A glutamate juts from a helix of the target, a betaproteobacterial CDP-6-deoxy-L-threo-D-glycero-4-hexulose-3-dehydrase reductase (possibly just one domain of it), placing a negative charge beside a proline, a valine and a histidine. This case follows a 93-residue minibinder directed at that surface. All structures and binding outcomes described here were computed, and none was measured.

Target sequence: MGSFFLREESDKPIVLIASGTGFAPVKGIIEHAIHHGITRPMQFYWGARTKADLYMSELAEGWAAAHPNIRYIPVLSEALPEDGWTGRTGFVHQAVLEDFADLSGHQVYACGAPVMVEAAHGTFIRERGLPEDEFFSDAFFLAKDMAAASKYTSC

Starting binder: QNNYNLGGKVSQEAFYEILKEKAYDFMNPILADGVVDGAYYRFKYYGLLDSDVTASDMIRWLDEFEAENKDKYDDKEELFFAMLRYLARKFAQ

Structure prediction before any mutation:
């Protein structure tokens, strides 16, 4: 049962975080918003090791170019010299922390490596005031162990 | 040296210290700090911290699971998350 979908009843600005192939579920959320004319601010961070691993970066650049409410921030953790990378570096959750002093009024959607998702979860709540119920991700960590009482999704 | 009570109900400080000591062996320290904070807030959100689990219980369960399962995981990070899921089940008992 899936619960990784845009909460359309909210008017809060949105931060989206993907790592690696976690891009695909995030792409679904963004394209849904575009198709339905949803204009809430969306800031999309895509973390990868190298530039080649941002395998649909031109699509994400296109969203940002066509839609004033969408920003795209690619982040490389292991850029190659031949990449010629001048953009953001490090872990993708760190890029969000650098850009937002306060997340108490935001929703966050995260998909990718479990370590990235859980590091984002912990730091956004502790350091930026994100409410626990405004972080949406594959909560795989506890879902199977708490299944009788909980609704969780996987990415 | 450990500076927390092993026999009493695990405190927030002990919970953090026990998990941080483990997590630093399994993943990048920058990621580990956030993961441990997140584990605390997930345990709190699901009411698991109301248990009578002791710090000694936590250490024993984490060590037992690690010893029994280290050969079943290609990735240290995956093993650590499996250890956390096991711990959550033990707290929930």
């Amino acid at each position: 049962m899936g619960s990784f979908f845009l909460r359309e009843e909210s008017d809060k600005p949105i931060v989206l975080i993907a790592s690696g192939t976690g891009f695909a579920p995030v792409k679904g959320i963004i394209e849904h918003a575009i198709h339905h004319g949803i204009t809430r601010p969306m800031q999309f961070y895509w973390g990868a090791r190298t530039k080649a691993d941002l395998y649909m970066s031109e699509l994400a650049e296109g969203w940002a170019a066509a839609h004033p409410n969408i920003r795209y921030i690619p982040v490389l953790s292991e850029a190659l010299p031949e990449d010629g990378w001048t953009g953001r570096t490090g872990f993708v959750h760190q890029a969000v922390l650098e850009d937002f002093a306060d997340l108490s009024g935001h929703q966050v959607y995260a998909c990718g490596a479990p370590v990235m998702v859980e590091a984002a979860h912990g730091t956004f709540i502790r350091e930026r005031g994100l409410p626990e119920d405004e972080f949406f991700s594959d909560a795989f960590f506890l879902a199977k162990d708490m299944a009788a009482a909980s609704k969780y999704t996987s990415c | 040296q450990n500076n927390y009570n092993l026999g009493g109900k695990v405190s927030q400080e002990a919970f953090y210290e026990i998990l941080k000591e483990k997590a630093y062996d399994f993943m990048n320290p920058i990621l580990a700090d956030g993961v441990v904070d997140g584990a605390y807030y997930r345990f709190k959100y699901y009411g698991l911290l109301d248990s009578d689990v002791t710090a000694s219980d936590m250490i024993r369960w984490l060590d037992e699971f690690e010893a029994e399962n280290k050969d079943k995981y290609d990735d240290k990070e995956e093993l650590f998350f499996a250890m956390l899921r096991y711990l959550a089940r033990k707290f929930a008992q």

The glutamate was Glu118. In the starting model, the binder's second helix lay along the target from Phe91 to Arg126, while its fourth helix reached from Pro114 and Val115 to Asp145. Each round altered the working design, the best one found up to that point.

The first round made the change E77K in the binder's fourth helix, where Glu77 rested against the target's Val115. The result was a far poorer predicted binder, with no reliable placement on the target. Glu77 had formed no salt bridge across the interface, so its contacts did not explain the cost of reversing its charge.

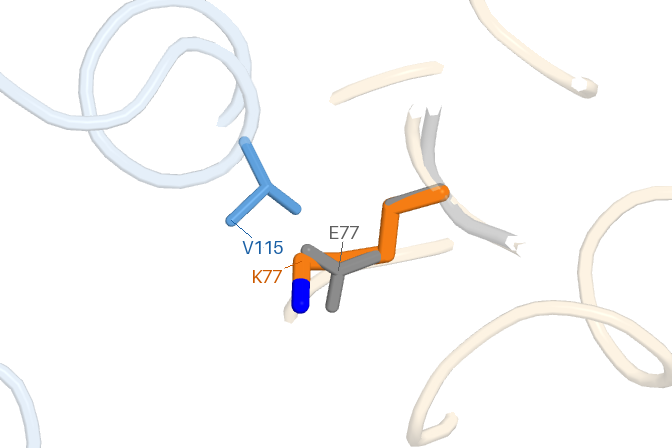
E77K near Val115, overlaid on the earlier pose, with the old side chain gray, the new one orange and target residues blue. Dashes in these pictures mark polar contacts in a single prediction; the text counts only contacts that most of the models share.

Round two combined F81M and A88G in the same helix. Phe81 had packed against the target's Pro114, Val115 and Glu118, while Ala88 grazed Leu142. This pair gave a better predicted binder, and both changes entered the working design. Met81 kept the ring's partners and Gly88 brushed Met146, although the binder's Val35 lost Glu118 and Ala119. Flexible methionine may have fitted the patch more comfortably, but neither change was tested alone.

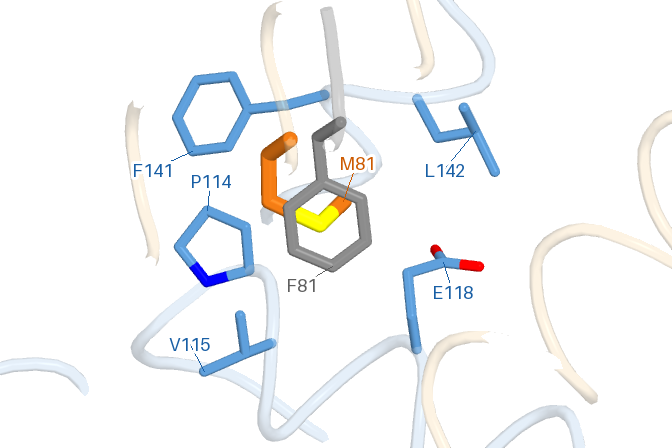
F81M beside the target's Pro114, Val115 and Glu118.

M27G and L84M came next. The binder's loop residue Met27 had touched the target's Val115, and Leu84, in the fourth helix, lay against Leu142. The variant was a much poorer predicted binder. Gly27 had no steady partner, and Met84 met Phe141 instead. Lost nonpolar contact, a looser loop or the altered packing at 84 could each have contributed.

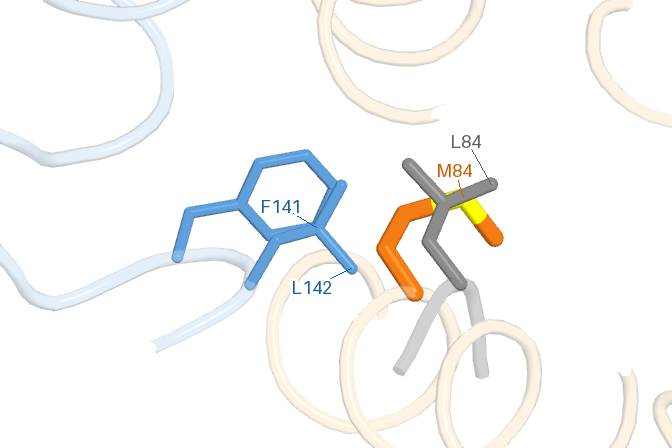
L84M with the target's Phe141 and Leu142.

In round four, D37W replaced a second-helix aspartate that sat against the target's Gly122 and formed a salt bridge with Arg126, with the like-charged Glu127 nearby. A far poorer predicted binder emerged. Tryptophan still touched Gly122 and Arg126 but could not pair charges, and the binder's Met27 and Ile30 lost Val115 and Phe91, respectively. The salt bridge was probably worth more than the added bulk.

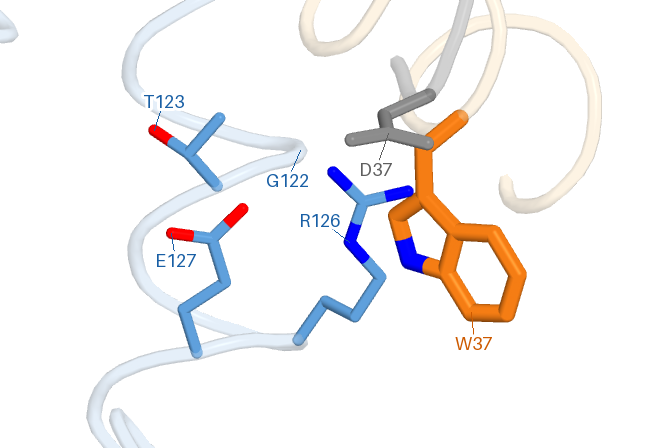
D37W among the target's Gly122, Arg126 and Glu127.

Round five put isoleucine at two binder positions, with G38I and L84I. Gly38, in the second helix, had only skimmed the target's Glu118 and Gly122, while Leu84 contacted Leu142. Together they made a much poorer predicted binder that could not be placed with confidence. A bulky, branched side chain at 38 may have crowded the target helix, though the change at 84 could also have been responsible.

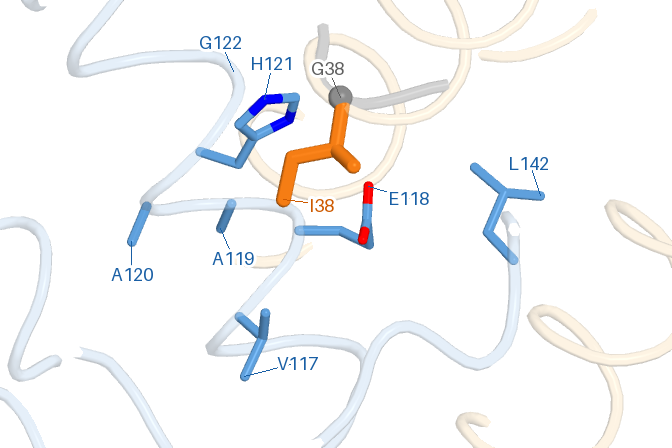
G38I overlaid on the earlier pose, near the target's Glu118, His121 and Gly122.

Round six applied E77K to the current working design, in which Glu77 still leaned on the target's Val115. It was again a far poorer predicted binder, lacking a dependable pose. The glutamate may have mattered for overall charge balance or for the binder's own fold.

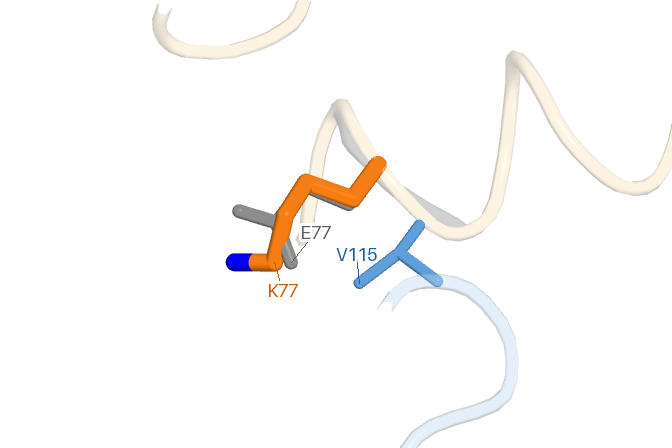
E77K overlaid on the earlier pose, beside the target's Val115.

The seventh round tried L84K alone, at the binder leucine that adjoined the target's Leu142. This yielded a much poorer predicted binder, and no trustworthy complex was obtained. Lysine would have brought a charge into nonpolar surroundings. Since the variants carrying methionine and isoleucine had also fared badly, leucine's shape may have counted too, although those had carried second changes.

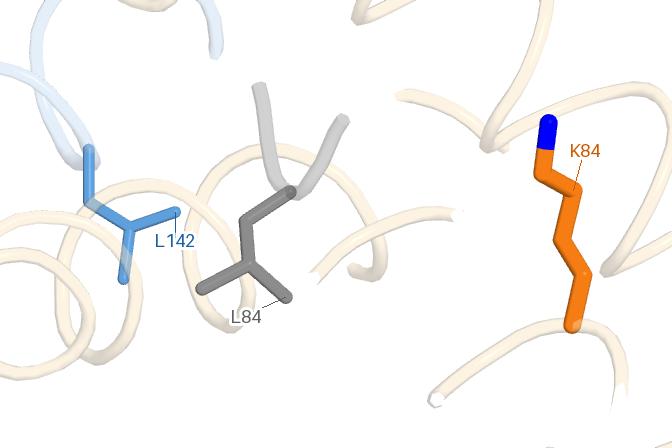
L84K overlaid on the earlier pose, next to the target's Leu142.

K44R, in round eight, altered a second-helix lysine that had no lasting contact with the target. The arginine version was a better predicted binder and became the working design. Arg44 formed a salt bridge with the target's Glu132, while the binder's Val35, Tyr41 and Phe43 picked up Ala119, Gly122 and Leu142, respectively. Arginine's longer reach and broad guanidinium group probably secured a carboxylate that lysine had missed.

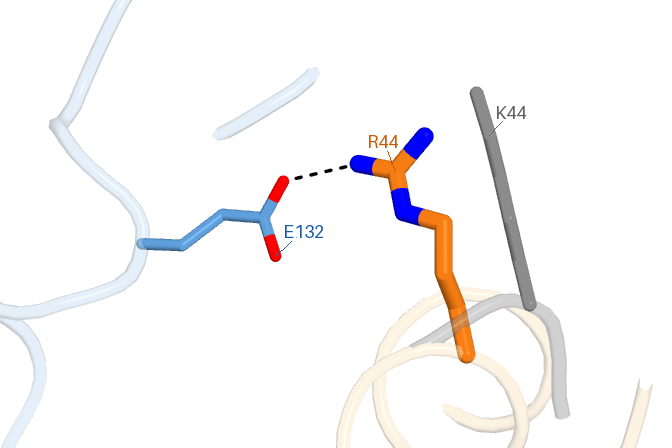
K44R and the target's Glu132.

Round nine made the opposite exchange, R42K, on the same helix. Arg42 had formed a salt bridge with the target's Glu118 and packed against His121, Phe140, Phe141 and Leu142. With lysine, the design was a far poorer predicted binder. Lys42 kept the bridge and hydrogen-bonded to His121, but lost both phenylalanines, and the binder's Arg85 lost its hydrogen bond to the Phe141 backbone. Charge alone was apparently insufficient where a flat guanidinium group could also lie against aromatic residues.

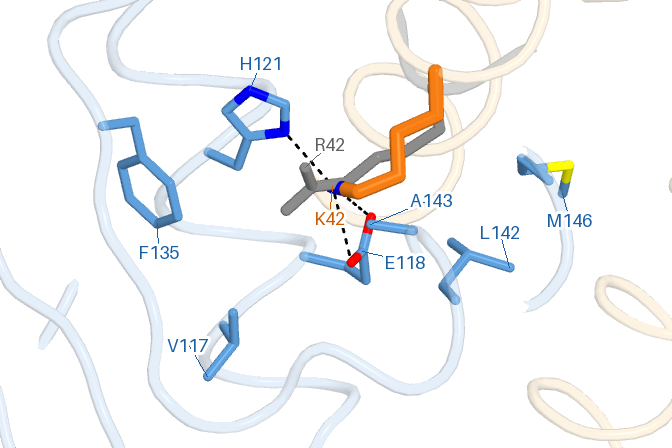
R42K among the target's Glu118, His121 and Leu142.

In round ten, Y45F removed the hydroxyl from a second-helix tyrosine that only brushed the target's Tyr152. The product was a much poorer predicted binder. Phe45 lightly touched Glu132, while the binder's Arg42 lost Phe140 and Leu142, and Tyr41 lost Gly122. The hydroxyl may have helped position these neighbors, but its own slight contact did not account for the effect.

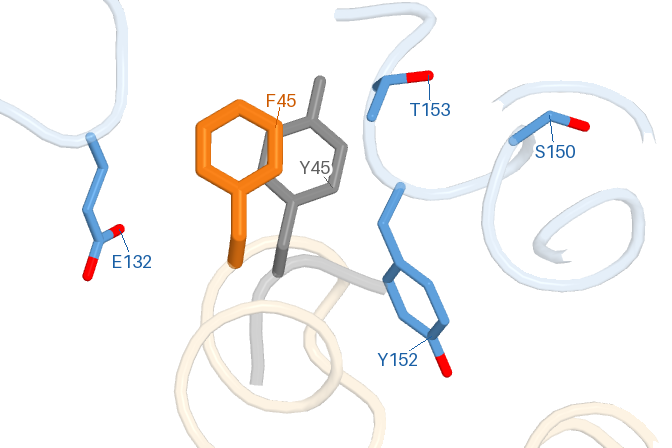
Y45F with the target's Glu132 and Tyr152.

Round eleven joined E77K to R85Y, both in the fourth helix. Glu77 had contacted the target's Val115, and Arg85 lay against Phe141, hydrogen-bonding to its backbone. The combination was a far poorer predicted binder. The pose shifted, and neither new residue held a steady contact. Because E77K had been so costly alone, the tyrosine's share could not be judged.

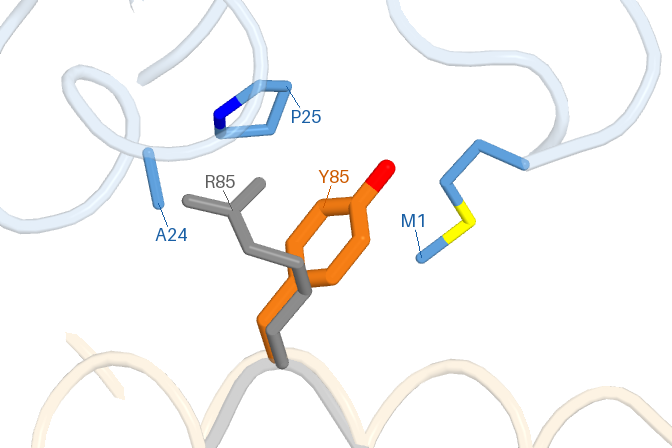
R85Y with the old binder laid onto the new pose, shown with the target's Met1, Ala24 and Pro25.

G38S, in round twelve, added a small polar side chain where the binder's glycine had just grazed the target's Glu118, His121 and Gly122. This made a better predicted binder and was carried forward. Ser38 packed against Glu118 and His121 and hydrogen-bonded to both, although Phe43 lost Leu142 and Arg85 lost its backbone hydrogen bond. Serine seemed small enough for the gap and polar enough for its lining, two qualities isoleucine lacked.

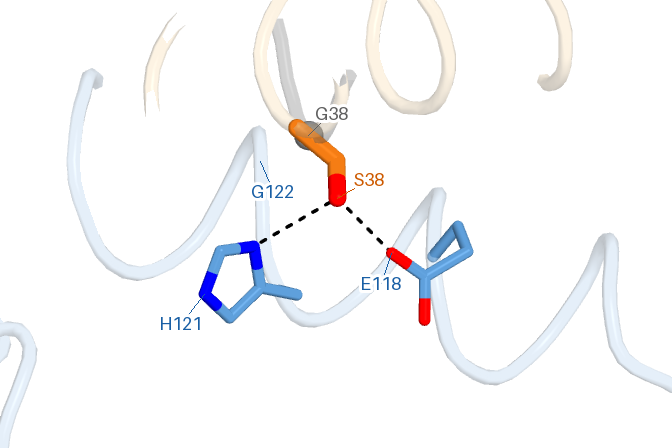
G38S facing the target's Glu118, His121 and Gly122.

Round thirteen paired Y16R with R42L. Tyr16, in the binder's first helix, had hydrogen-bonded to the target's Arg126, while Arg42 bridged to Glu118 and touched His121 and Phe140. What resulted was a much poorer predicted binder with no credible pose. Leucine could not pair with Glu118, and Arg16 might have repelled Arg126, but the two effects were not separated.

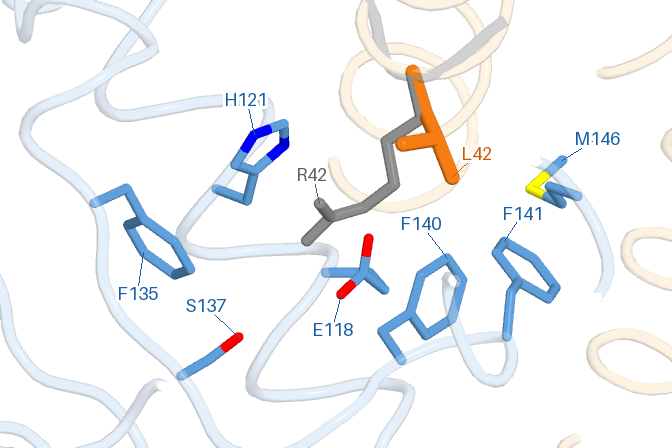
R42L overlaid on the earlier pose, near the target's Glu118, His121 and Phe140.

R42V and M81Y followed. Arg42 had the same partners as before, and Met81 lay against the target's Pro114, Val115, Glu118 and Phe140. This variant was a far poorer predicted binder. In a shifted pose, Val42 met Ala143 and Met146, Tyr81 touched Pro114, Glu118 and Phe141, and the binder's Tyr41 lost Gly122 and Arg126. Losing the arginine was a plausible cause, given the result with lysine, though the ring at 81 may have added to it.

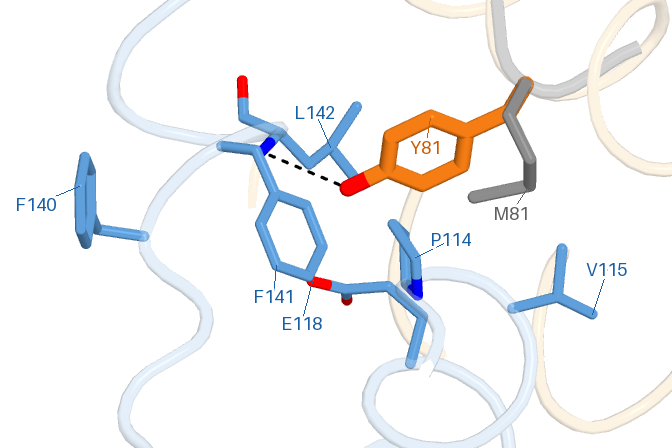
M81Y among the target's Pro114, Val115, Glu118 and Phe141.

In round fifteen, M27V shortened the binder's loop methionine that rested on the target's Val115. The variant was a comparable predicted binder, and the working design kept methionine. Val27 made only light contact with Val115, while the binder's Leu31 gained Ala119, perhaps in compensation. A long side chain was apparently dispensable here.

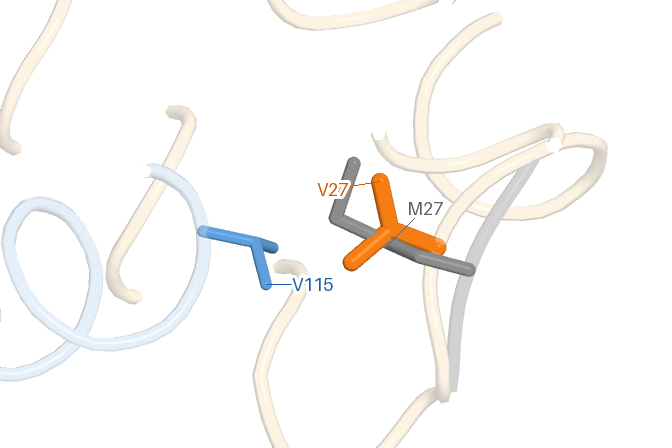
M27V beside the target's Val115.

Round sixteen made L48F at a binder loop residue that had glanced off the target's Met146. It produced a much poorer predicted binder. Phe48 found no steady partner, and farther away the binder's Ile30 lost Phe91 and Gln94, while Tyr41 lost Gly122. The ring may have disturbed the seating of the second helix, although the local contacts gave no clear explanation.

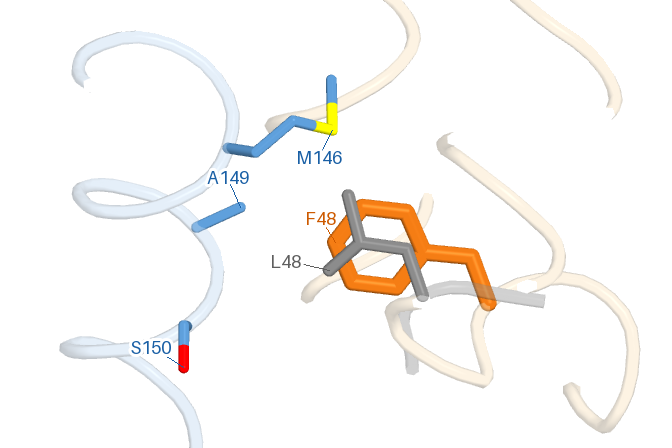
L48F near the target's Met146, Ala149 and Ser150.

The best design overall came from round twelve and carried F81M, A88G, K44R and G38S. It was a far better predicted binder than the starting design, with a confidently modelled interface.

Final binder: QNNYNLGGKVSQEAFYEILKEKAYDFMNPILADGVVDSAYYRFRYYGLLDSDVTASDMIRWLDEFEAENKDKYDDKEELFMAMLRYLGRKFAQ

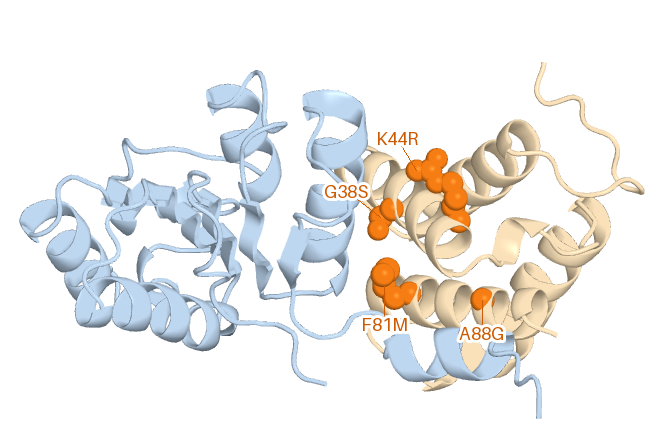
The final complex, with the target pale blue, the binder pale orange and the side chains that differ from the start as orange spheres.

The predictions favored a binder whose second helix matched the target's polar groups precisely. The target's Glu118 and His121 were best served by a small hydroxyl side chain at binder position 38 and by arginine at 42, which also reached Phe140. Arg126 called for an acidic partner at 37, accompanied in the model by Tyr16 and Tyr41, and Glu132 favored arginine at 44. Around these, the binder's Ile30 and Leu31 covered Phe91, Val35 and Met81 covered the Val115 patch, and Arg85 paired with Asp145. Position 27 accepted either methionine or valine.

The predictions argued against replacing Arg42, even with lysine, against lysine at 77 or 84, and against large rings at 37 or 48. They also favored keeping Tyr45 and Leu48, which scarcely touched the target yet were costly to change.